# Side-chain replacements in a nanobody against a Fido domain-containing protein

The target was a Fido domain-containing protein from Burkholderiales.

Target sequence: MNLFCVEPDALLLLHEESLGEQGANSGPCDDALLEAALSHPLHLAVARPVDIADVAAAYACGILRYRPFAVGNERVALLAMGLFLYLNDWRLEAPPQEAADVIWQTSAAILDEPGLANWVRSYL

Starting nanobody, numbered sequentially along the chain: QVQLQESGGGLVQAGGSLRLSCAASGNTSSIRFLGWYRQAPGKEREFVAGISGDYTDYADSVKGRFTISRDNAKNTVYLQMNSLKPEDTAVYYCAAFIRSTMIAYWGQGTQVTVSS

Predicted starting complex, target first:
């Protein structure tokens, strides 16, 4: 399966653009933690067969686990998931508030990674 | 296209050490991430250690025992495996992941067997 992956630079640019619109500063990013987070989907795909929803959820969960930014990791997790889907010709057709809620639930360990993947799959 | 060649596997007693090598050739400038994965019989292939630029990462089960390193002049990645346990017995694979995609190239694998 030939999927495009999320590049660190593209995600950083998207994050900065989003924060600029809301008047917030991006804060520092730990490049090593960002690379670890963005590598998580690669390791998942090696371990077992995965679909596009599994990989999208893995992007969000990688960011939430490694937390490479001082602030806004939940926003970045949602952006990474959405960017991955966009790069692969999919759109997440979910209400924005619902998407924010599931990311928060995942960040709080109320929803696990397979659960987030199932949520994504329901909206593809 | 990228070709990968593993070497350095073998039989070793528990507590021993081995050093695996993975030599990369072909379009090596396209590689984003080089990593070691392993697969024991009847189990899923699992991440062991990886390197991208100056960043390294390890599976929890091998942290403190295994060290990944790279020789850029030789396009070779090494996995130093110390304090080996029978649970480390597996075929070890080198993988190279290509920039901007999830495409990976794999070596043939090298057997590591740790006897008690």
């Amino acid at each position: 399966m030939n999927l495009f992956c999320v590049e660190p630079d593209a995600l950083l640019l998207l994050h900065e653009e989003s924060l600029g619109e809301q008047g917030a500063n991006s804060g520092p990013c730990d490049d090593a933690l960002l690379e670890a987070a963005l590598s998580h989907p690669l390791h998942l795909a090696v371990a077992r067969p995965v679909d596009i929803a599994d990989v999208a959820a893995a992007y969000a969960c990688g960011i939430l686990r490694y937390r490479p930014f001082a602030v806004g990791n939940e926003r970045v997790a949602l952006l990474a998931m959405g960017l991955f889907l966009y790069l692969n010709d999919w759109r997440l057709e979910a209400p924005p508030q619902e998407a924010a809620d599931v990311i928060w639930q995942t960040s709080a360990a109320i929803l696990d990674e397979p659960g987030l993947a199932n949520w994504v799959r329901s909206y593809l | 296209q990228v070709q990968l060649q593993e070497s350095g596997g073998g039989l070793v007693q528990a507590g021993g050490s081995l050093r695996l090598s993975c030599a990369a050739s072909g379009n090596t400038s396209s590689i984003r991430f080089l990593g070691w994965y392993r697969q024991a019989p009847g189990k899923e292939r699992e991440f062991v250690a990886g390197i991208s630029g100056d960043y390294t990462d390890y599976a929890d089960s091998v942290k403190g025992r295994f060290t990944i390193s790279r020789d850029n002049a030789k396009n070779t990645v090494y996995l130093q495996m110390n304090s080996l346990k029978p649970e480390d017995t597996a075929v070890y694979y080198c993988a190279a992941f290509i920039r901007s995609t999830m495409i990976a190239y794999w070596g043939q694998g090298t057997q590591v067997t740790v006897s008690s």

All structures and outcomes here were computed from models of the binding interface, not measured.

1. The first variant changed the binder's Phe33 to Trp and Arg99 to Lys. Its predicted binding was about the same as that of the template, the best design so far, which was therefore kept. Phe33, in CDR1, lay against target His43, and the larger Trp ring also reached target Ser39. Lys99, like Arg, only grazed target Glu7. Both replacements preserved the side chain's character, which may explain the tolerance.

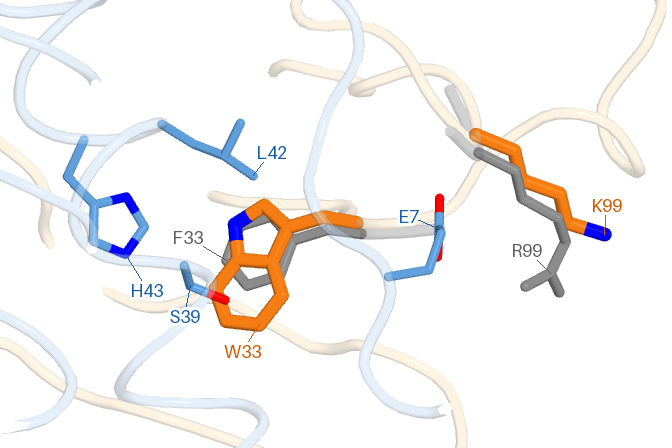
Phe33 to Trp and Arg99 to Lys near target Glu7, Ser39 and His43, with old side chains gray, new ones orange and target residues blue. Here and below, any dashes link polar atoms that lie close in one sampled model; the text goes by what most predictions agree on, which may be fewer bonds.

2. The variant with Thr101 to Val and Met102 to Ile, both in CDR3, behaved as a weaker binder in the prediction. Val101 rested against target Phe4, which Thr had only brushed. Ile102 kept Met's backbone hydrogen bond to target Leu3 and its packing with Leu3, Cys5 and Leu42, but lost Val55, perhaps because Ile is shorter. The binder's Arg45 also lost contact with target Val46.

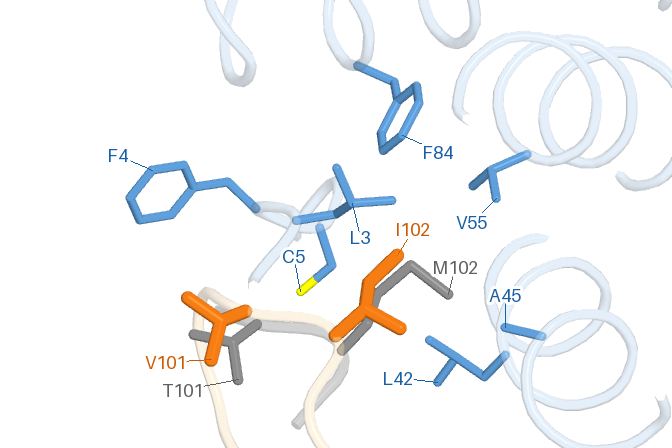
Thr101 to Val and Met102 to Ile near target Leu3, Phe4, Cys5, Leu42 and Val55.

3. The variant combining Ser100 to Gly with Met102 to Ile was predicted to bind worse. In the template, Ser100 paired its backbone with that of target Cys5 and hydrogen-bonded to target Glu7. The variant could not be placed reliably, so neither its contacts nor the contribution of each replacement could be read.

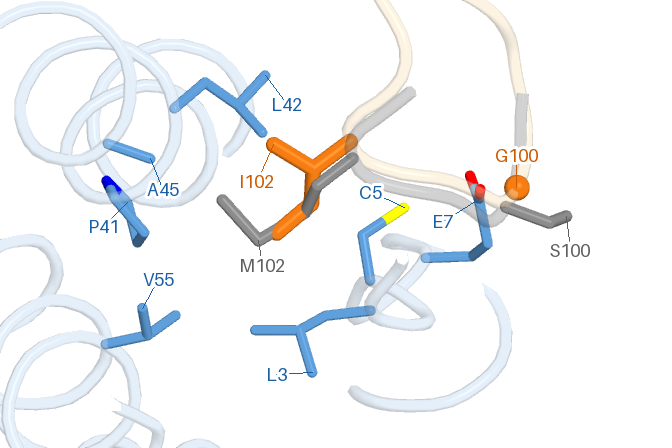
Ser100 to Gly and Met102 to Ile near target Leu3, Cys5, Glu7 and Val55.

4. With Phe97 to His and Met102 to Ser, the binder was expected to hold the target less tightly. Phe97, in CDR3, had covered target Leu42 and Val46, and Met102 shared Leu42. No dependable binding geometry emerged. Two polar side chains plausibly suited this hydrophobic patch poorly.

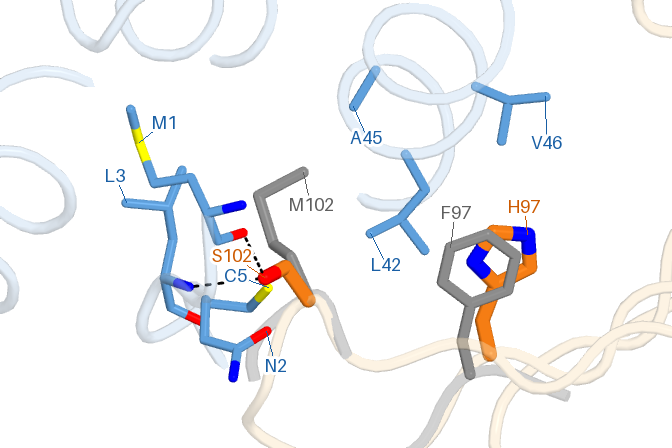
Phe97 to His and Met102 to Ser near target Leu3, Cys5, Leu42 and Val46.

5. For Arg32 to Met, the verdict was much weaker predicted binding. Arg32, in CDR1, had formed a salt bridge with target Glu35. Met is long and flexible but uncharged, and the variant's position on the target was uncertain. Made alone, this replacement identified Arg32 as important, probably through that salt bridge.

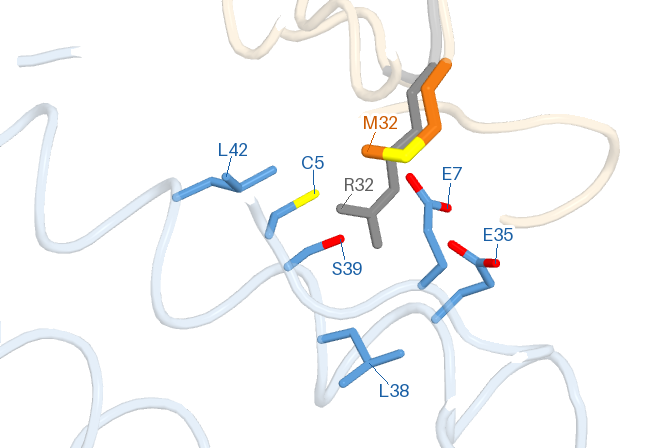
Arg32 to Met, overlaid on the template's pose, near target Glu35, Leu38 and Ser39.

6. The variant with Arg32 to Phe and Ser100 to Gly was modelled as a severely compromised binder. It had no trustworthy pose. Phe cannot form a salt bridge with target Glu35, and Gly lacks the hydroxyl that Ser offered near target Glu7. Given variant 5, losing Arg32 could have been enough.

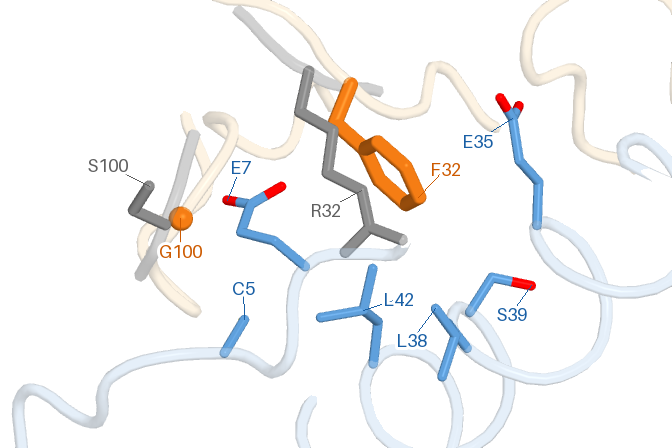
Arg32 to Phe and Ser100 to Gly near target Cys5, Glu7 and Glu35.

7. The Thr101 to Val variant was predicted to bind about as well as the template and was not adopted. Exchanging a hydroxyl for a methyl group again brought packing with target Phe4, without evident benefit. Since Val101 was harmless alone, Ile102 was the likelier cause of the decline in variant 2.

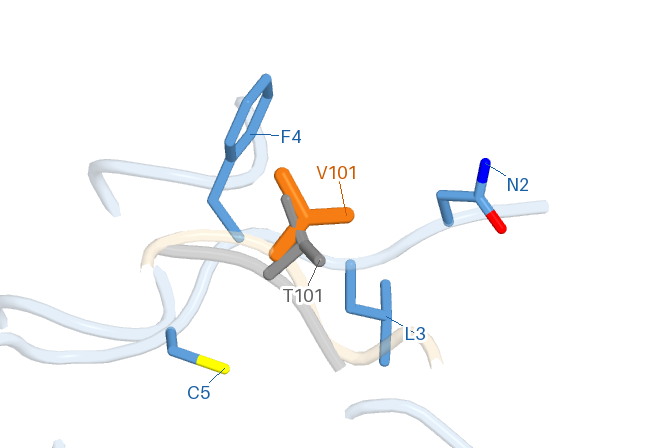
Thr101 to Val near target Leu3, Phe4 and Cys5.

8. With Phe33 to Leu and Arg99 to Leu, the binder was expected to grip the target far less well. The model settled on no convincing arrangement. The pair removed the ring beside target His43 and the positive charge near target Glu7. Variant 1 had preserved both features, so either might have mattered.

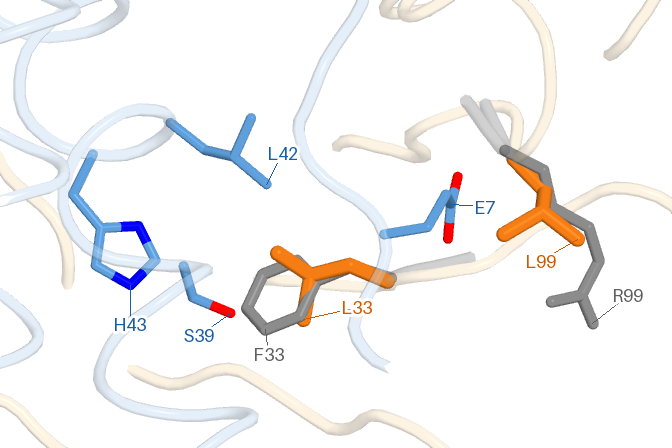
Phe33 to Leu and Arg99 to Leu, overlaid on the template's pose, near target Glu7, Ser39 and His43.

9. For Phe97 to Val with Thr101 to Phe, the result was a large drop in predicted binding. The bound arrangement was unresolved. Val may have been too small to cover target Leu42 and Val46, or Phe101 too bulky beside target residues Leu3 to Cys5.

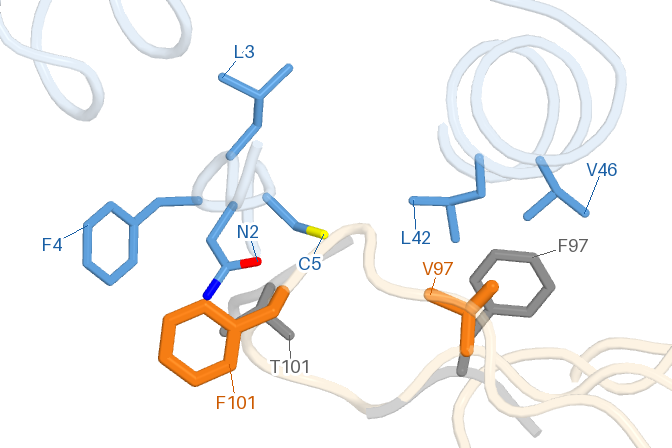
Phe97 to Val and Thr101 to Phe near target Phe4, Leu42 and Val46.

10. The variant with Asp57 to Tyr and Phe97 to Leu came out as a much poorer binder in the calculation. Asp57, in CDR2, had only skimmed target His43 and Tyr66, and Tyr added bulk there. Leu97 remained hydrophobic but offered no broad ring to target Leu42 and Val46. Without a reliable pose, the cause stayed open.

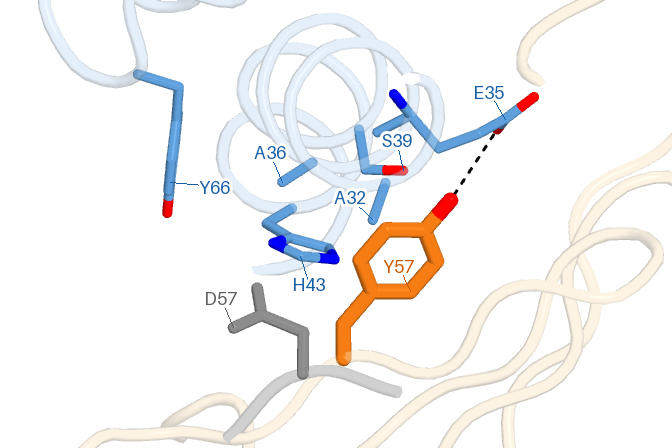
Asp57 to Tyr near target Ala36, His43 and Tyr66.

11. The variant carrying Tyr55 to His and Phe97 to Trp was predicted to bind better and became the template. In CDR2, Tyr55 had lain against target Ala32 and Glu35, whereas His55 met Asp31 and Ala32. Trp97 retained target Leu42 and Val46. Its wider ring may have covered them more fully, or the smaller His may have fitted the helix better. Neither replacement was tested alone.

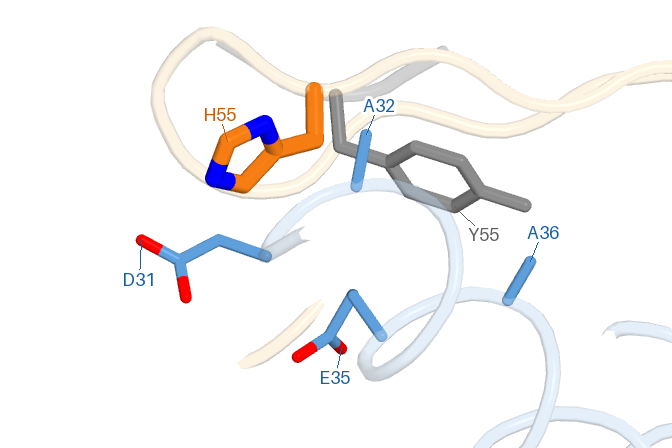
Tyr55 to His near target Asp31, Ala32 and Glu35.

12. With Phe33 to Glu and Met102 to Ile, the binder was expected to attach far more weakly. It could not be positioned with confidence. A carboxylate replaced the ring against target His43, probably compounding the shorter reach of Ile102 seen in variant 2.

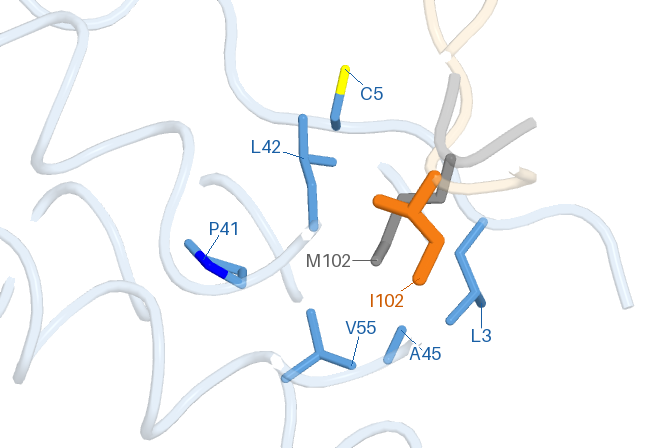
Met102 to Ile near target Leu3, Cys5, Leu42 and Val55.

13. For Arg32 to Ile with Ser52 to Thr, the outcome was a steep fall in predicted binding. Both original residues had engaged target Glu35, Arg32 by its salt bridge and Ser52 by close contact from CDR2. No credible pose remained. The missing Arg was the likelier cause, although Thr's added methyl may have contributed.

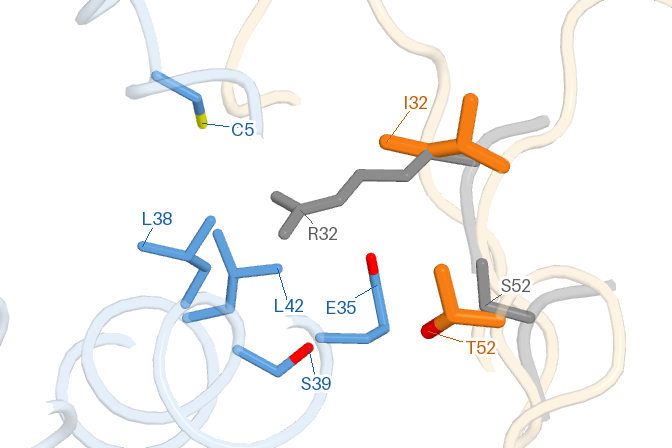
Arg32 to Ile and Ser52 to Thr, overlaid on the template's pose, near target Glu35, Leu38 and Ser39.

14. The variant with Arg32 to His and Ile103 to Val behaved as a poorer binder in the model. His32, shorter than Arg and mostly neutral, lost the bridge to target Glu35 and found no consistent partner. Val103, in CDR3, sat against target Asn2, which Ile had touched only lightly, while the binder's Met102 lost its packing with target Cys5.

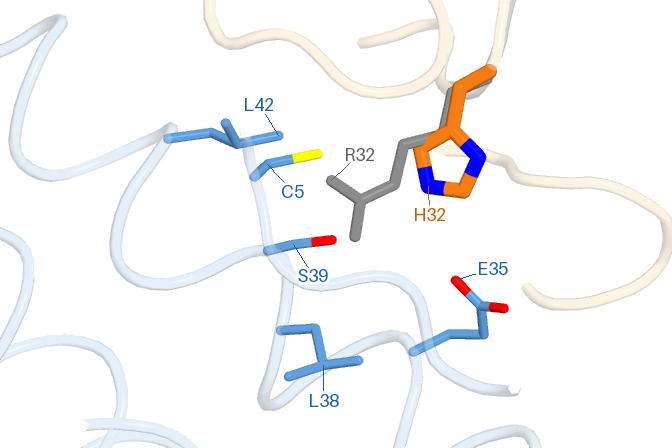
Arg32 to His near target Cys5, Glu35 and Leu38.

15. The Thr101 to Leu variant was predicted to bind better and became the template. Thr had made only glancing contact with target Leu3 and Cys5, while Leu settled against the ring of target Phe4, a natural partner for a hydrophobic side chain. Val had reached Phe4 without a gain in variant 7, however, so that contact alone did not explain the improvement.

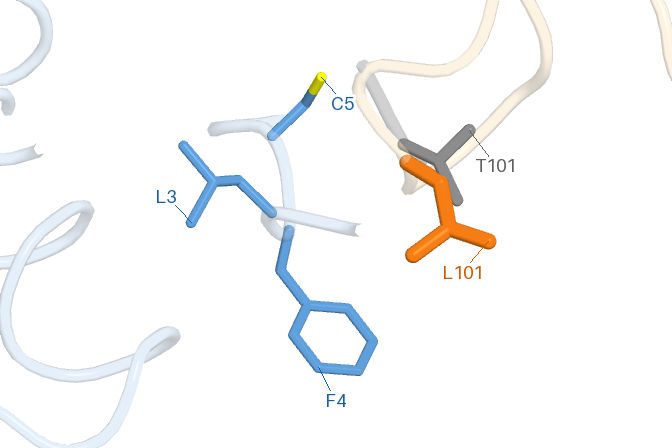
Thr101 to Leu near target Leu3, Phe4 and Cys5.

16. With Phe33 to Glu and Asp54 to His, the binder was expected to hold the target much less firmly. Glu33 hydrogen-bonded to target Ser39 and His43, but the ring contact disappeared, as did the hydrogen bond from framework Tyr37 to target His43. Position 54, in CDR2, had no lasting target contact before or after. The new hydrogen bonds apparently could not repay these losses or the cost of shielding a charge from water.

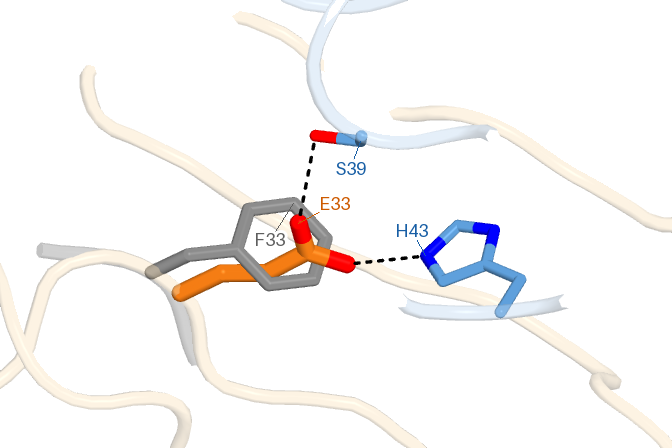
Phe33 to Glu near target Ser39 and His43.

17. For Arg32 to Lys with Asp57 to Asn, the prediction was far weaker binding. The pose was uncertain. Asp57 had only brushed target Ala36 and Tyr66, and Asn removed its charge. Lys32 stayed positive, so Arg's reach and forked guanidinium group may matter at target Glu35, although Asn57 could not be ruled out.

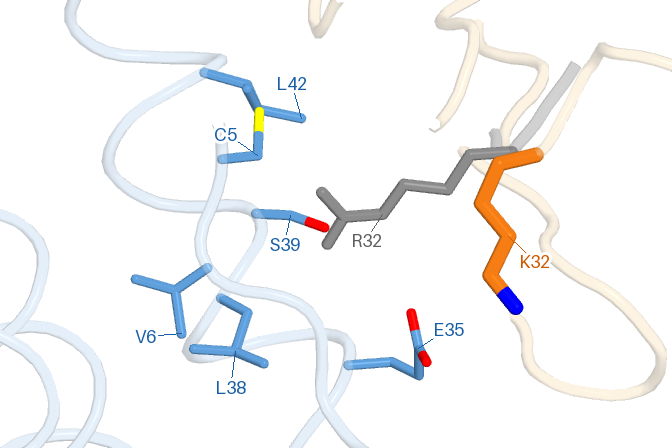
Arg32 to Lys, overlaid on the template's pose, near target Glu35, Leu38 and Ser39.

18. The variant with Ser100 to Gly and Leu101 to Val emerged from the modelling as an improved binder and became the template. Gly100 gave up the side-chain hydrogen bond to target Glu7 but kept the backbone bonds to Cys5 and Glu7. Val101, like Leu, lay against target Phe4, and framework Asp60 gained a salt bridge with target Arg65. Gly's flexibility may have let the binder settle differently, though neither replacement was isolated here. Its earlier setbacks, in variants 3 and 6, may have reflected the accompanying changes.

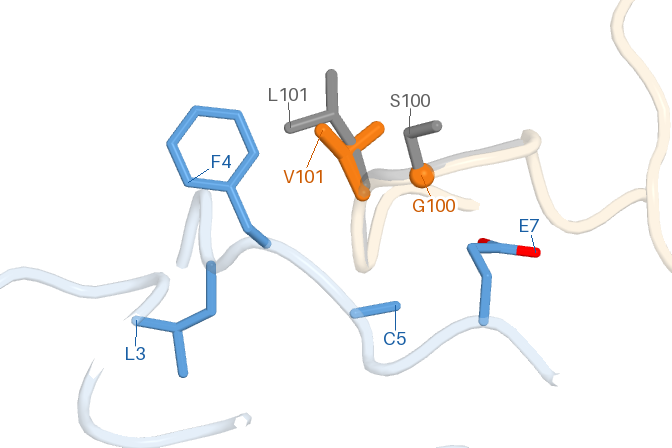
Ser100 to Gly and Leu101 to Val near target Phe4, Cys5 and Glu7.

19. The variant with Arg32 to Phe and Trp97 to Phe was predicted to bind far worse. It yielded no dependable pose. Phe97 had covered target Leu42 and Val46 in the starting design, so losing Arg32's bridge to target Glu35 was the more probable cause.

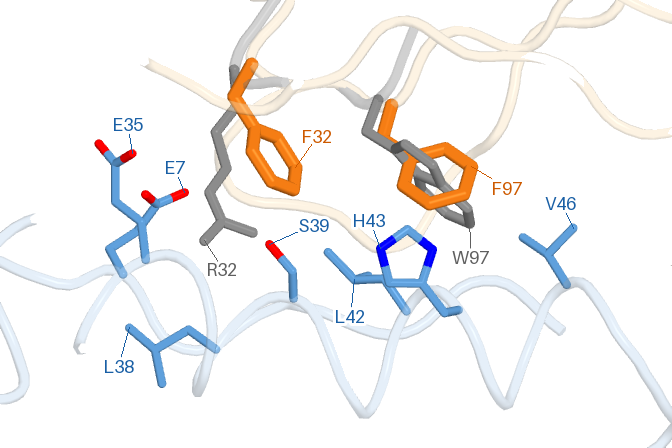
Arg32 to Phe and Trp97 to Phe near target Glu35, Leu42 and Val46.

Variant 18 was the best design overall, with a confidently modelled interface and far better predicted binding than the start. Its net replacements were Tyr55 to His, Phe97 to Trp, Ser100 to Gly and Thr101 to Val.

Final sequence: QVQLQESGGGLVQAGGSLRLSCAASGNTSSIRFLGWYRQAPGKEREFVAGISGDHTDYADSVKGRFTISRDNAKNTVYLQMNSLKPEDTAVYYCAAWIRGVMIAYWGQGTQVTVSS

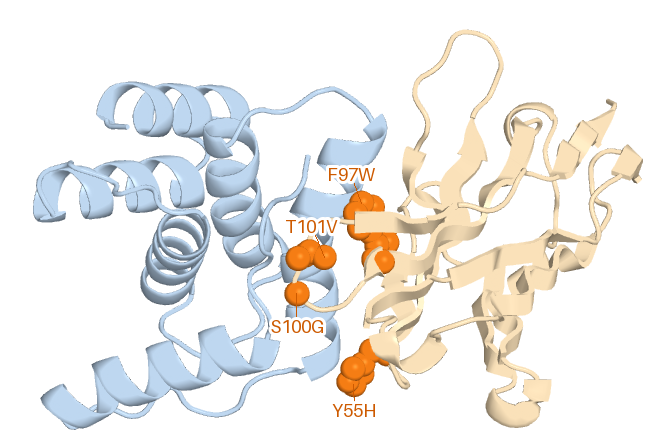
The whole final complex, with the target pale blue, the binder pale orange and side chains differing from the start as orange spheres.

The predictions favored a binder with Arg at position 32 facing target Glu35, an aromatic ring at 33 against target His43, a large aromatic at 97 over target Leu42 and Val46, and Met at 102 reaching target Leu3, Cys5, Leu42 and Val55. Binder positions 100 and 102 supplied backbone hydrogen bonds to the target's N-terminal loop, with Gly sufficient at 100 and a modest aliphatic residue at 101 beside target Phe4. His55, introduced together with Trp97, suited the surface at target Asp31 and Ala32. The unchanged framework completed the interface: Tyr37 and Phe47 met target His43, Arg45 and Trp106 met target Val46, and Glu44 and Asp60 formed salt bridges with target Arg48 and Arg65, respectively.

The predictions argued most clearly against replacing the binder's Arg32. They also disfavored Leu or Glu at 33, side chains smaller than Phe at 97, and Ile or Ser at 102, although that evidence came from paired replacements.